# Redesigning a minibinder against an Erysipelotrichaceae phosphoesterase

Target, a phosphoesterase from an Erysipelotrichaceae bacterium (possibly a single domain): MKQILVLSDTHGRNSVHQELRKLYPNAEAYLHCGDSESPASELDGFVSVKGNNDMYYDYPAQIILDLDGVRILLIHGHQYPMYHMVERLIQKAKEEECQLVLYGHSHVFKVTREEGITLVNPGSIHHNRDASLPTYALITLNKGEITVERKEYPWPEKKRKWF

Starting design, an 84-residue minibinder: QRRSLDDFTVIIDVVDNDNKRVVARFEITLADFLRLRRRSRRRGDFNPFAPLLALAASGDYRLIIRFSGENRPIARLDPRRLRQ

A model of the two together, with the target as the first chain:
């Protein structure tokens, strides 16, 4: 049984990386689906791809990983037409023989299961379009089964000092 | 015919030496790859692939680097002996 921590669209909010590594210190992988707007050194070891707002940063356009017998496509998704992004990601996953797709871009937490392929958008650490709290995903791989948990990330409150 | 560094895609495969499986694959433009190399050299031991190699690092691996669409590698590297 292996766990993968997945987040996306952090847009310069980098404290989350360290906080989630502390919360899940035994995760097998820490993955970022792009639009960090930060250099890799600020991601506390999260492996990331290039999003549409990462023009000045040098990330791979996509990454394919084989983890616990599951072949994973990590890609931001902005490379495809907006109207058909999920459909195009399914086609890409078939071409690359991937069973799990991790993507971002839309800022909407979504799990799609089609044709033996699981697609996960963990939503945004910065701002979700549906006005929900920021989100990330905890994914469990177990003997080829893929379980996805939606997690909320409430930003830490800054406490006022009182006299 | 236009040619820019962004027109070339570099594929980097992480291959398990024992079973020859590709356990990870990066796709990056040549422009971004060269910029990462320059930035790494100026800052010392920064290896932009180090977090991904750590995912695979308990095994005996090699890196195979090639252009997209070409089978012939342009480099074969031992990730444990990456130059700085």
């Amino acid at each position: 049984m292996k766990q993968i921590l997945v987040l996306s669209d952090t847009h310069g909010r980098n404290s989350v990386h360290q906080e989630l590594r502390k919360l899940y210190p035994n995760a097998e992988a820490y993955l970022h689906c792009g639009d960090s707007e930060s250099p890799a050194s600020e991601l506390d070891g999260f492996v990331s791809v290039k999003g549409n707002n990462d023009m000045y940063y040098d990330y791979p356009a996509q990454i394919i990983l084989d983890l616990d017998g599951v072949r994973i496509l990590l890609i931001h998704g902005h490379q495809y037409p907006m109207y058909h992004m999920v459909e195009r990601l399914i086609q890409k996953a078939k071409e690359e023989e991937c069973q799990l797709v991790l993507y971002g871009h839309s800022h909407v937490f979504k799990v799609t299961r089609e044709e033996g392929i699981t697609l996960v958008n963990p939503g945004s650490i910065h701002h979700n379009r549906d006005a929900s709290l920021p989100t990330y995903a905890l994914i469990t791989l177990n003997k080829g089964e893929i379980t996805v948990e939606r997690k909320e990330y409430p930003w830490p409150e800054k406490k006022r000092k009182w006299f | 015919q236009r040619r820019s560094l962004d027109d070339f895609t570099v594929i980097i495969d992480v291959v398990d030496n024992d079973n020859k499986r590709v356990v990870a694959r990066f796709e990056i433009t040549l422009a971004d790859f060269l910029r990462l190399r320059r930035r790494s050299r100026r800052r010392g031991d920064f290896n932009p692939f180090a977090p991904l190699l750590a995912l695979a690092a308990s095994g005996d691996y090699r890196l195979i680097i090639r252009f997209s669409g070409e089978n012939r590698p342009i480099a074969r590297l031992d990730p444990r002996r990456l130059r700085q």

The site on the target included a strand running from Ala61 to Leu67 and the loop before it, which carries Asp58, Tyr59 and Pro60. Nearby lay Ala29 on another strand, Ala40 and Ser41 in a helix, and a loop with Gly45, Val47 and Lys50.

Every structure and outcome here is a prediction, with no binding measurement behind it. Each mutant was made from the running best and compared with it, beginning with the starting design, which could not be placed on the target with confidence.

## E27M+L36H

As a result of E27M+L36H, predicted affinity was neither gained nor lost. The changes removed a charge from the binder's second strand and put a more polar residue in its first helix. The binding position remained uncertain, and the starting design was retained.

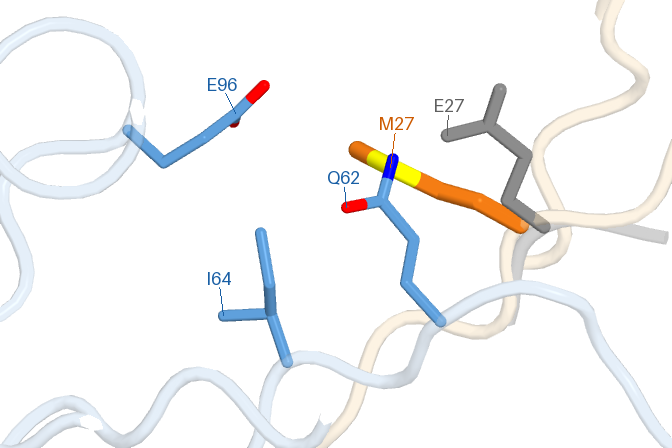
E27M near target Gln62, Ile64 and Glu96, with the old side chain gray, the new one orange and target residues blue. The close-ups each come from a single predicted structure, whose polar contacts are dashed; only those that persist from model to model count as bonds in the text.

## V23T+F26N

In silico, V23T+F26N lowered affinity for the target. Both changes made hydrophobic positions on the binder's second strand polar. That may have cost useful nonpolar surface, but without a reliable pose no contact could explain it. The pair was dropped.

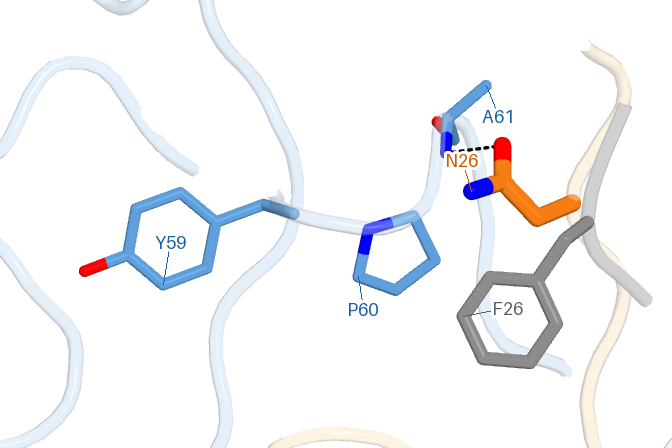
F26N near target Tyr59, Pro60 and Ala61, with the old binder superimposed on the new pose.

## R35G

Upon R35G, the complex was predicted to form about as readily. Glycine, replacing a long positive side chain in the binder's first helix, only grazed target Asp58. The starting design remained the running best.

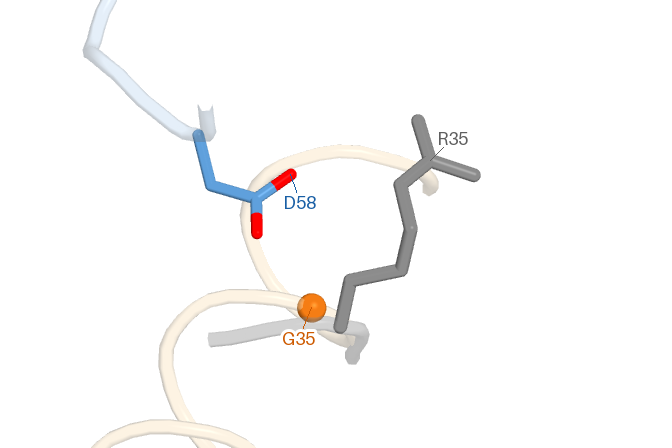
R35G beside target Asp58.

## R25Q+F46T

In the R25Q+F46T mutant, predicted recognition of the target was better. A defined pose emerged, with Gln25 on the binder's second strand hydrogen bonded to target Ile64, backbone to backbone, as when neighboring strands pair in a sheet. Thr46, in a binder loop, made no lasting contact.

Arginine has the same backbone groups as glutamine, so any benefit from that side chain was probably indirect. The two effects could not be separated, and both changes were carried forward.

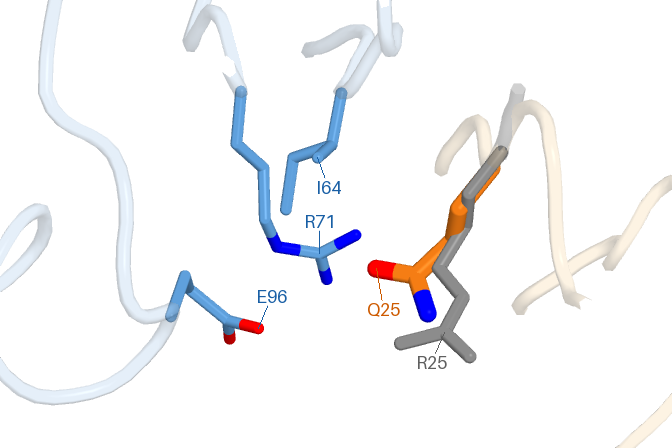
R25Q near target Ile64, Arg71 and Glu96.

## I28M+A56F

With I28M+A56F, the binder far outperformed the running best in the prediction. Met28, on its second strand, rested against target Pro60 as isoleucine had. In a binder loop, Phe56 lost the alanine's faint contact with target Leu65. Binder Leu52 also left target Ile63, and binder Leu55 left Ala29 and Leu67.

Flexible methionine may have fitted the proline ring better, but the contacts did not explain so large a gain. This mutant became the running best.

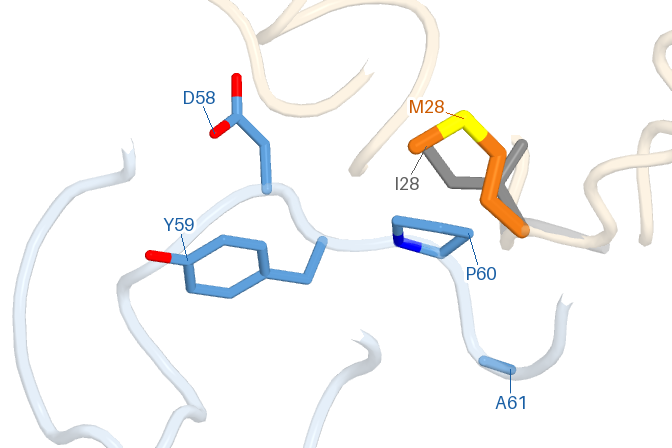
I28M beside target Asp58, Tyr59, Pro60 and Ala61.

## E27F+N47Y

The E27F+N47Y mutant was expected to bind less tightly than the running best. Binder Phe27 kept the backbone bonds to target Ala61 and Gln62 and added packing against Ile64, but could not replace the glutamate's hydrogen bond to Gln62. In the binder's second helix, Tyr47 lost the asparagine's light touch on target Ala40.

Binder Leu55 regained target Ala29, while Thr46 left target Ser41 and Pro48 left target Asp58 and Tyr59. The lost polar bond or a disturbance around the bulky tyrosine could have been responsible. Neither change was kept.

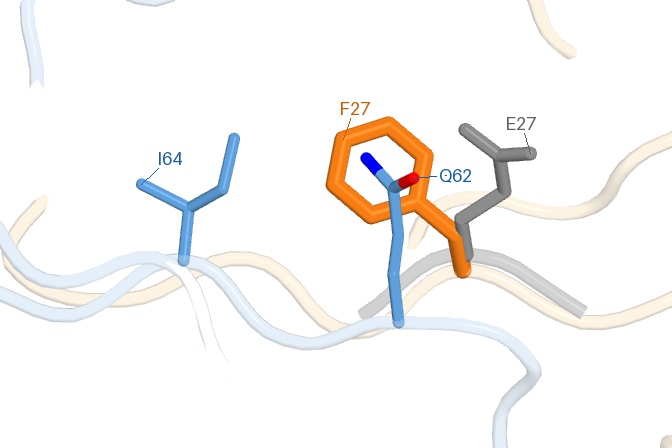
E27F beside target Gln62 and Ile64.

## P48F

As a result of P48F, predicted affinity was gained. Proline in the binder's second helix had lain against target Asp58, Tyr59 and Pro60. Phenylalanine kept Tyr59 and Pro60 and exchanged the charged Asp58 for hydrophobic Ile63. Binder Leu52 and Leu55 returned to target Ile63 and Ala29, respectively, although binder Phe49 left Pro60.

Because this change came alone, it could be credited with the gain. The aromatic ring probably covered this nonpolar patch more fully, and it was carried forward.

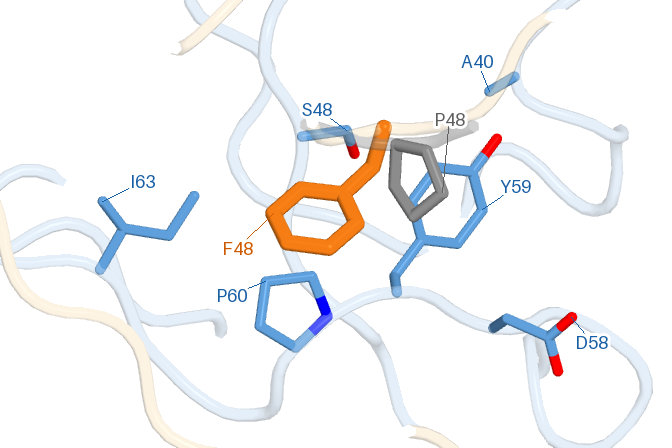
P48F among target residues including Asp58, Tyr59, Pro60 and Ile63.

## V23E+L55M

In silico, V23E+L55M sharply lowered affinity. Binder Val23 had formed a backbone hydrogen bond with target Asp66, whereas Glu23 merely brushed Leu67. Met55, in the binder's second helix, kept target Ala29 and added Tyr30 and Val47.

The pose shifted as the strand pairing slipped: binder Gln25 moved from target Ile64 to Asp66, and binder Glu27 left Ala61 and bonded to Ile64. Glutamate favors strands less than valine does and could have been repelled by Asp66, though methionine may also have driven the shift. Both were discarded.

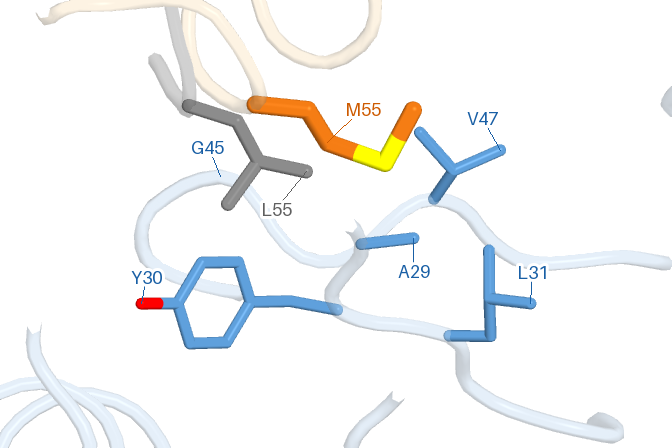
L55M near target Ala29, Tyr30 and Val47, with the old binder superimposed on the new pose.

## A24L+L55D

Upon A24L+L55D, the modelled complex formed far less readily. Leu24, on the binder's second strand, packed against target Leu65, which alanine had hardly reached. However, binder Asp55 lost target Ala29, binder Phe48 and Leu52 both left Ile63, and binder Thr46 left Ser41.

A charge is costly to bury against nonpolar surface, which made aspartate the likelier cause, although crowding by leucine was not excluded. The running best stood.

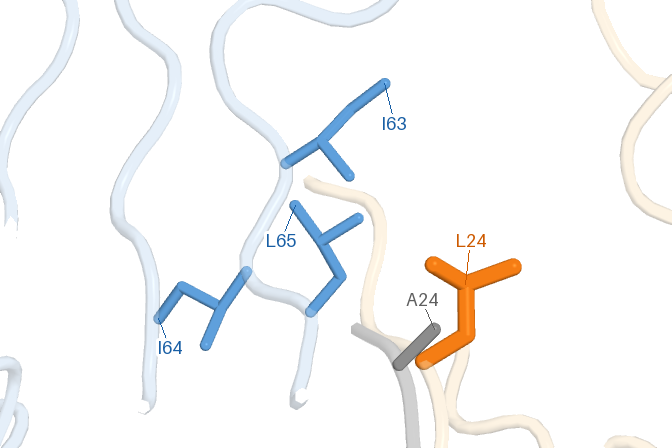
A24L beside target Ile63, Ile64 and Leu65.

## F48W+L55Q

In the F48W+L55Q mutant, predicted recognition was much poorer. Binder Trp48 held none of the phenylalanine's contacts with target Tyr59, Pro60 and Ile63. Binder Gln55 left target Ala29, instead packing against Tyr30 and Val47 and hydrogen bonding to the backbone of Tyr30 and Gly45. Binder Pro51 lost target Gly45 and Val47.

Tryptophan may have been too large for its patch, and glutamine too polar for its own. The new hydrogen bonds evidently did not compensate, and neither change was retained.

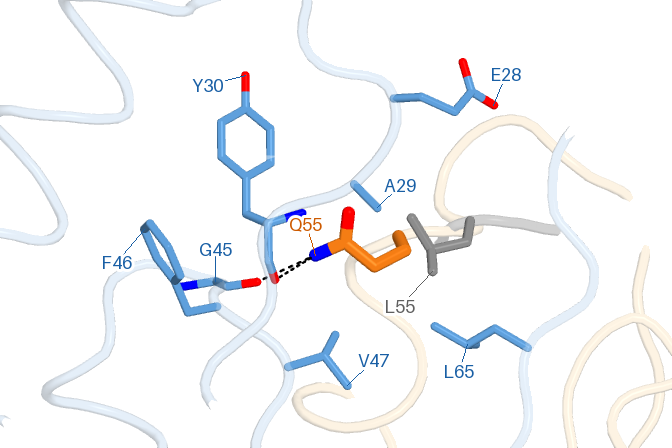
L55Q among target residues including Ala29, Tyr30, Gly45 and Val47.

## L55I+S58A

With L55I+S58A, the binder was predicted to outperform the running best. Binder Ile55 sat against target Ala29 as leucine had, and position 58, in a binder loop, made no persistent contact before or after. Isoleucine preserved the nonpolar character with a different shape, but the contacts did not reveal which change helped. Both were carried forward.

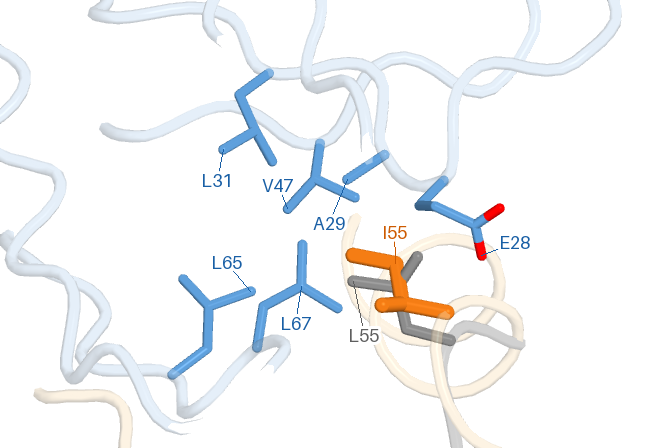
L55I among target residues including Ala29, Val47, Leu65 and Leu67.

## F26L+S40A+P51A

The F26L+S40A+P51A mutant was expected to bind more tightly than the running best. All three side chains became smaller. Binder Leu26 kept target Pro60 but gave up Ile63, and binder Ala51 kept Gly45 but gave up Val47. Ala40, in the binder's first helix, stayed clear of the target, like the serine.

Binder Asp32 and Arg39 now packed against target Asp58, and binder Asn47 against target Ala40, while binder Thr46 and Leu52 lost their contacts with Ser41 and Ile63. Less bulk and two helix-favoring alanines may have let the helices settle differently. The trio became the running best.

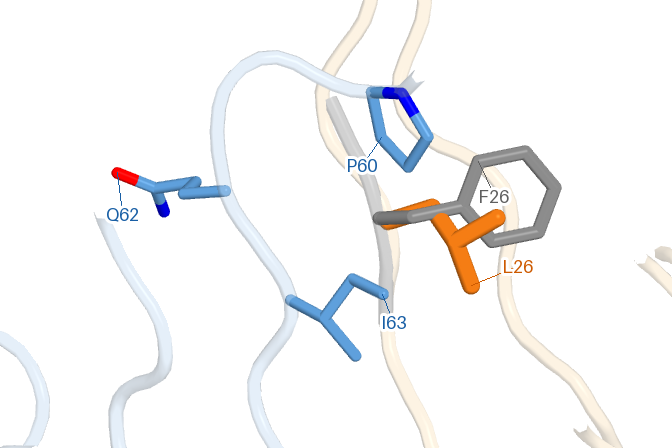
F26L beside target Pro60, Gln62 and Ile63.

## D18E+D60T

As a result of D18E+D60T, computed affinity was essentially unchanged. Both positions lay in binder loops and had no sustained target contact with either residue, which probably explained the indifference. The pair was not adopted.

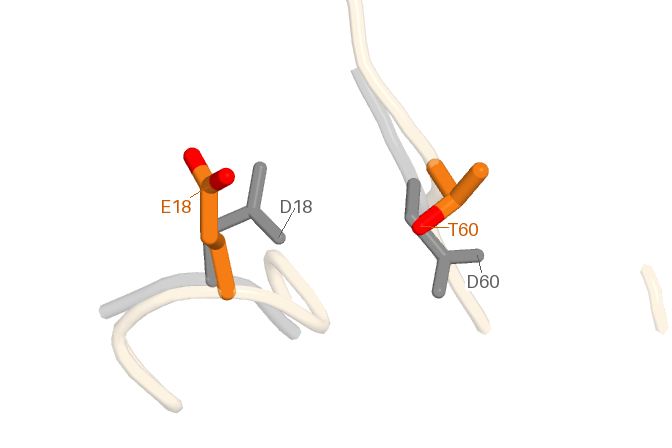
D18E and D60T, with no target residue close enough to be drawn.

## D18E

In silico, D18E alone did not appreciably alter affinity. It lengthened a binder loop side chain, kept its charge and still did not engage the target. This suggested that the previous result had not hidden two opposing effects. The running best was unchanged.

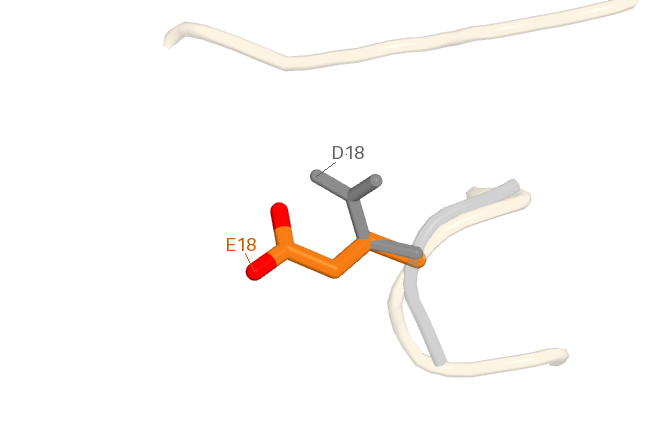
D18E, with no target residue near enough to show.

## L36A+F67P

Upon L36A+F67P, the complex was predicted to form less readily. Binder position 36 skimmed target Asp58 as either leucine or alanine, and position 67, on the binder's third strand, made no stable contact. Binder Ile55 gained target Val47, but binder Arg39 stopped packing on Asp58, and binder Asn47 left Ala40 and Ser41.

Proline lacks the backbone NH used in strand pairing, so it may have distorted the binder's own sheet. Both changes were dropped.

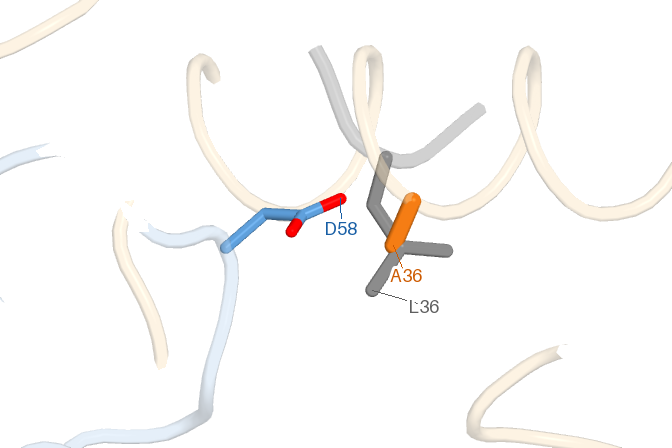
L36A beside target Asp58.

## R35G+L36A+N47S

In the R35G+L36A+N47S mutant, predicted recognition was intact. Binder Gly35 gave up the arginine's salt bridge to target Asp58, and binder Ala36 still only grazed that residue. Binder Ser47 lay against target Ala40 and Ser41 as asparagine had, while binder Leu26 left Pro60.

The salt bridge therefore seemed dispensable. Tolerance of L36A here also pointed toward F67P as the cause of the previous loss, without proving it. The running best stayed.

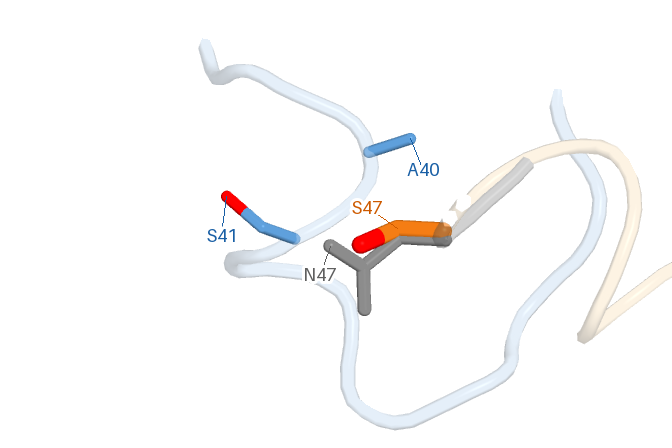
N47S beside target Ala40 and Ser41.

## The overall best design

The best design combined R25Q+F46T, I28M+A56F, P48F, L55I+S58A and F26L+S40A+P51A. It had a confidently modelled interface and was predicted to bind far better than the starting design.

Final sequence: QRRSLDDFTVIIDVVDNDNKRVVAQLEMTLADFLRLRRRARRRGDTNFFAALLAIFAAGDYRLIIRFSGENRPIARLDPRRLRQ

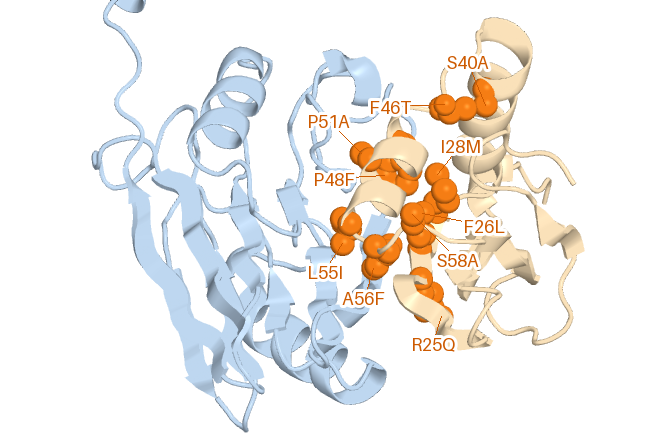
The final complex, with the target pale blue, the binder pale orange and side chains that differ from the start as orange spheres.

## What this target wants from a binder

The predictions favored a binder strand paired with the target's strand through backbone hydrogen bonds: Val23 to target Asp66, Gln25 to Ile64, and Glu27 to Ala61 and Gln62. Between and beside these, nonpolar binder residues supplied packing, with Ala24 against target Leu65, and Leu26 and Met28 against Pro60.

In the binder's second helix, the clearest preference was for phenylalanine at 48, covering target Val47, Tyr59, Pro60 and Ile63. The favored design also had small Ala51 over target Gly45, Leu52 against Val47, and branched, hydrophobic Ile55 against Ala29 and Leu67. A small polar residue, asparagine or serine, suited binder position 47. In the first helix, Asp32 formed a salt bridge with target Lys50 despite lying near the like charge of Asp58. Binder Arg35 and Arg39 paired with Asp58, though Arg35 appeared optional.

The predictions disfavored mutants with aspartate, glutamine or methionine at binder position 55, glutamate at 23, tryptophan at 48, bulky aromatics at 27 and 47, polar residues at 23 and 26, or proline at 67. Each of these arrived with another change, so they are best read as cautions about what to avoid.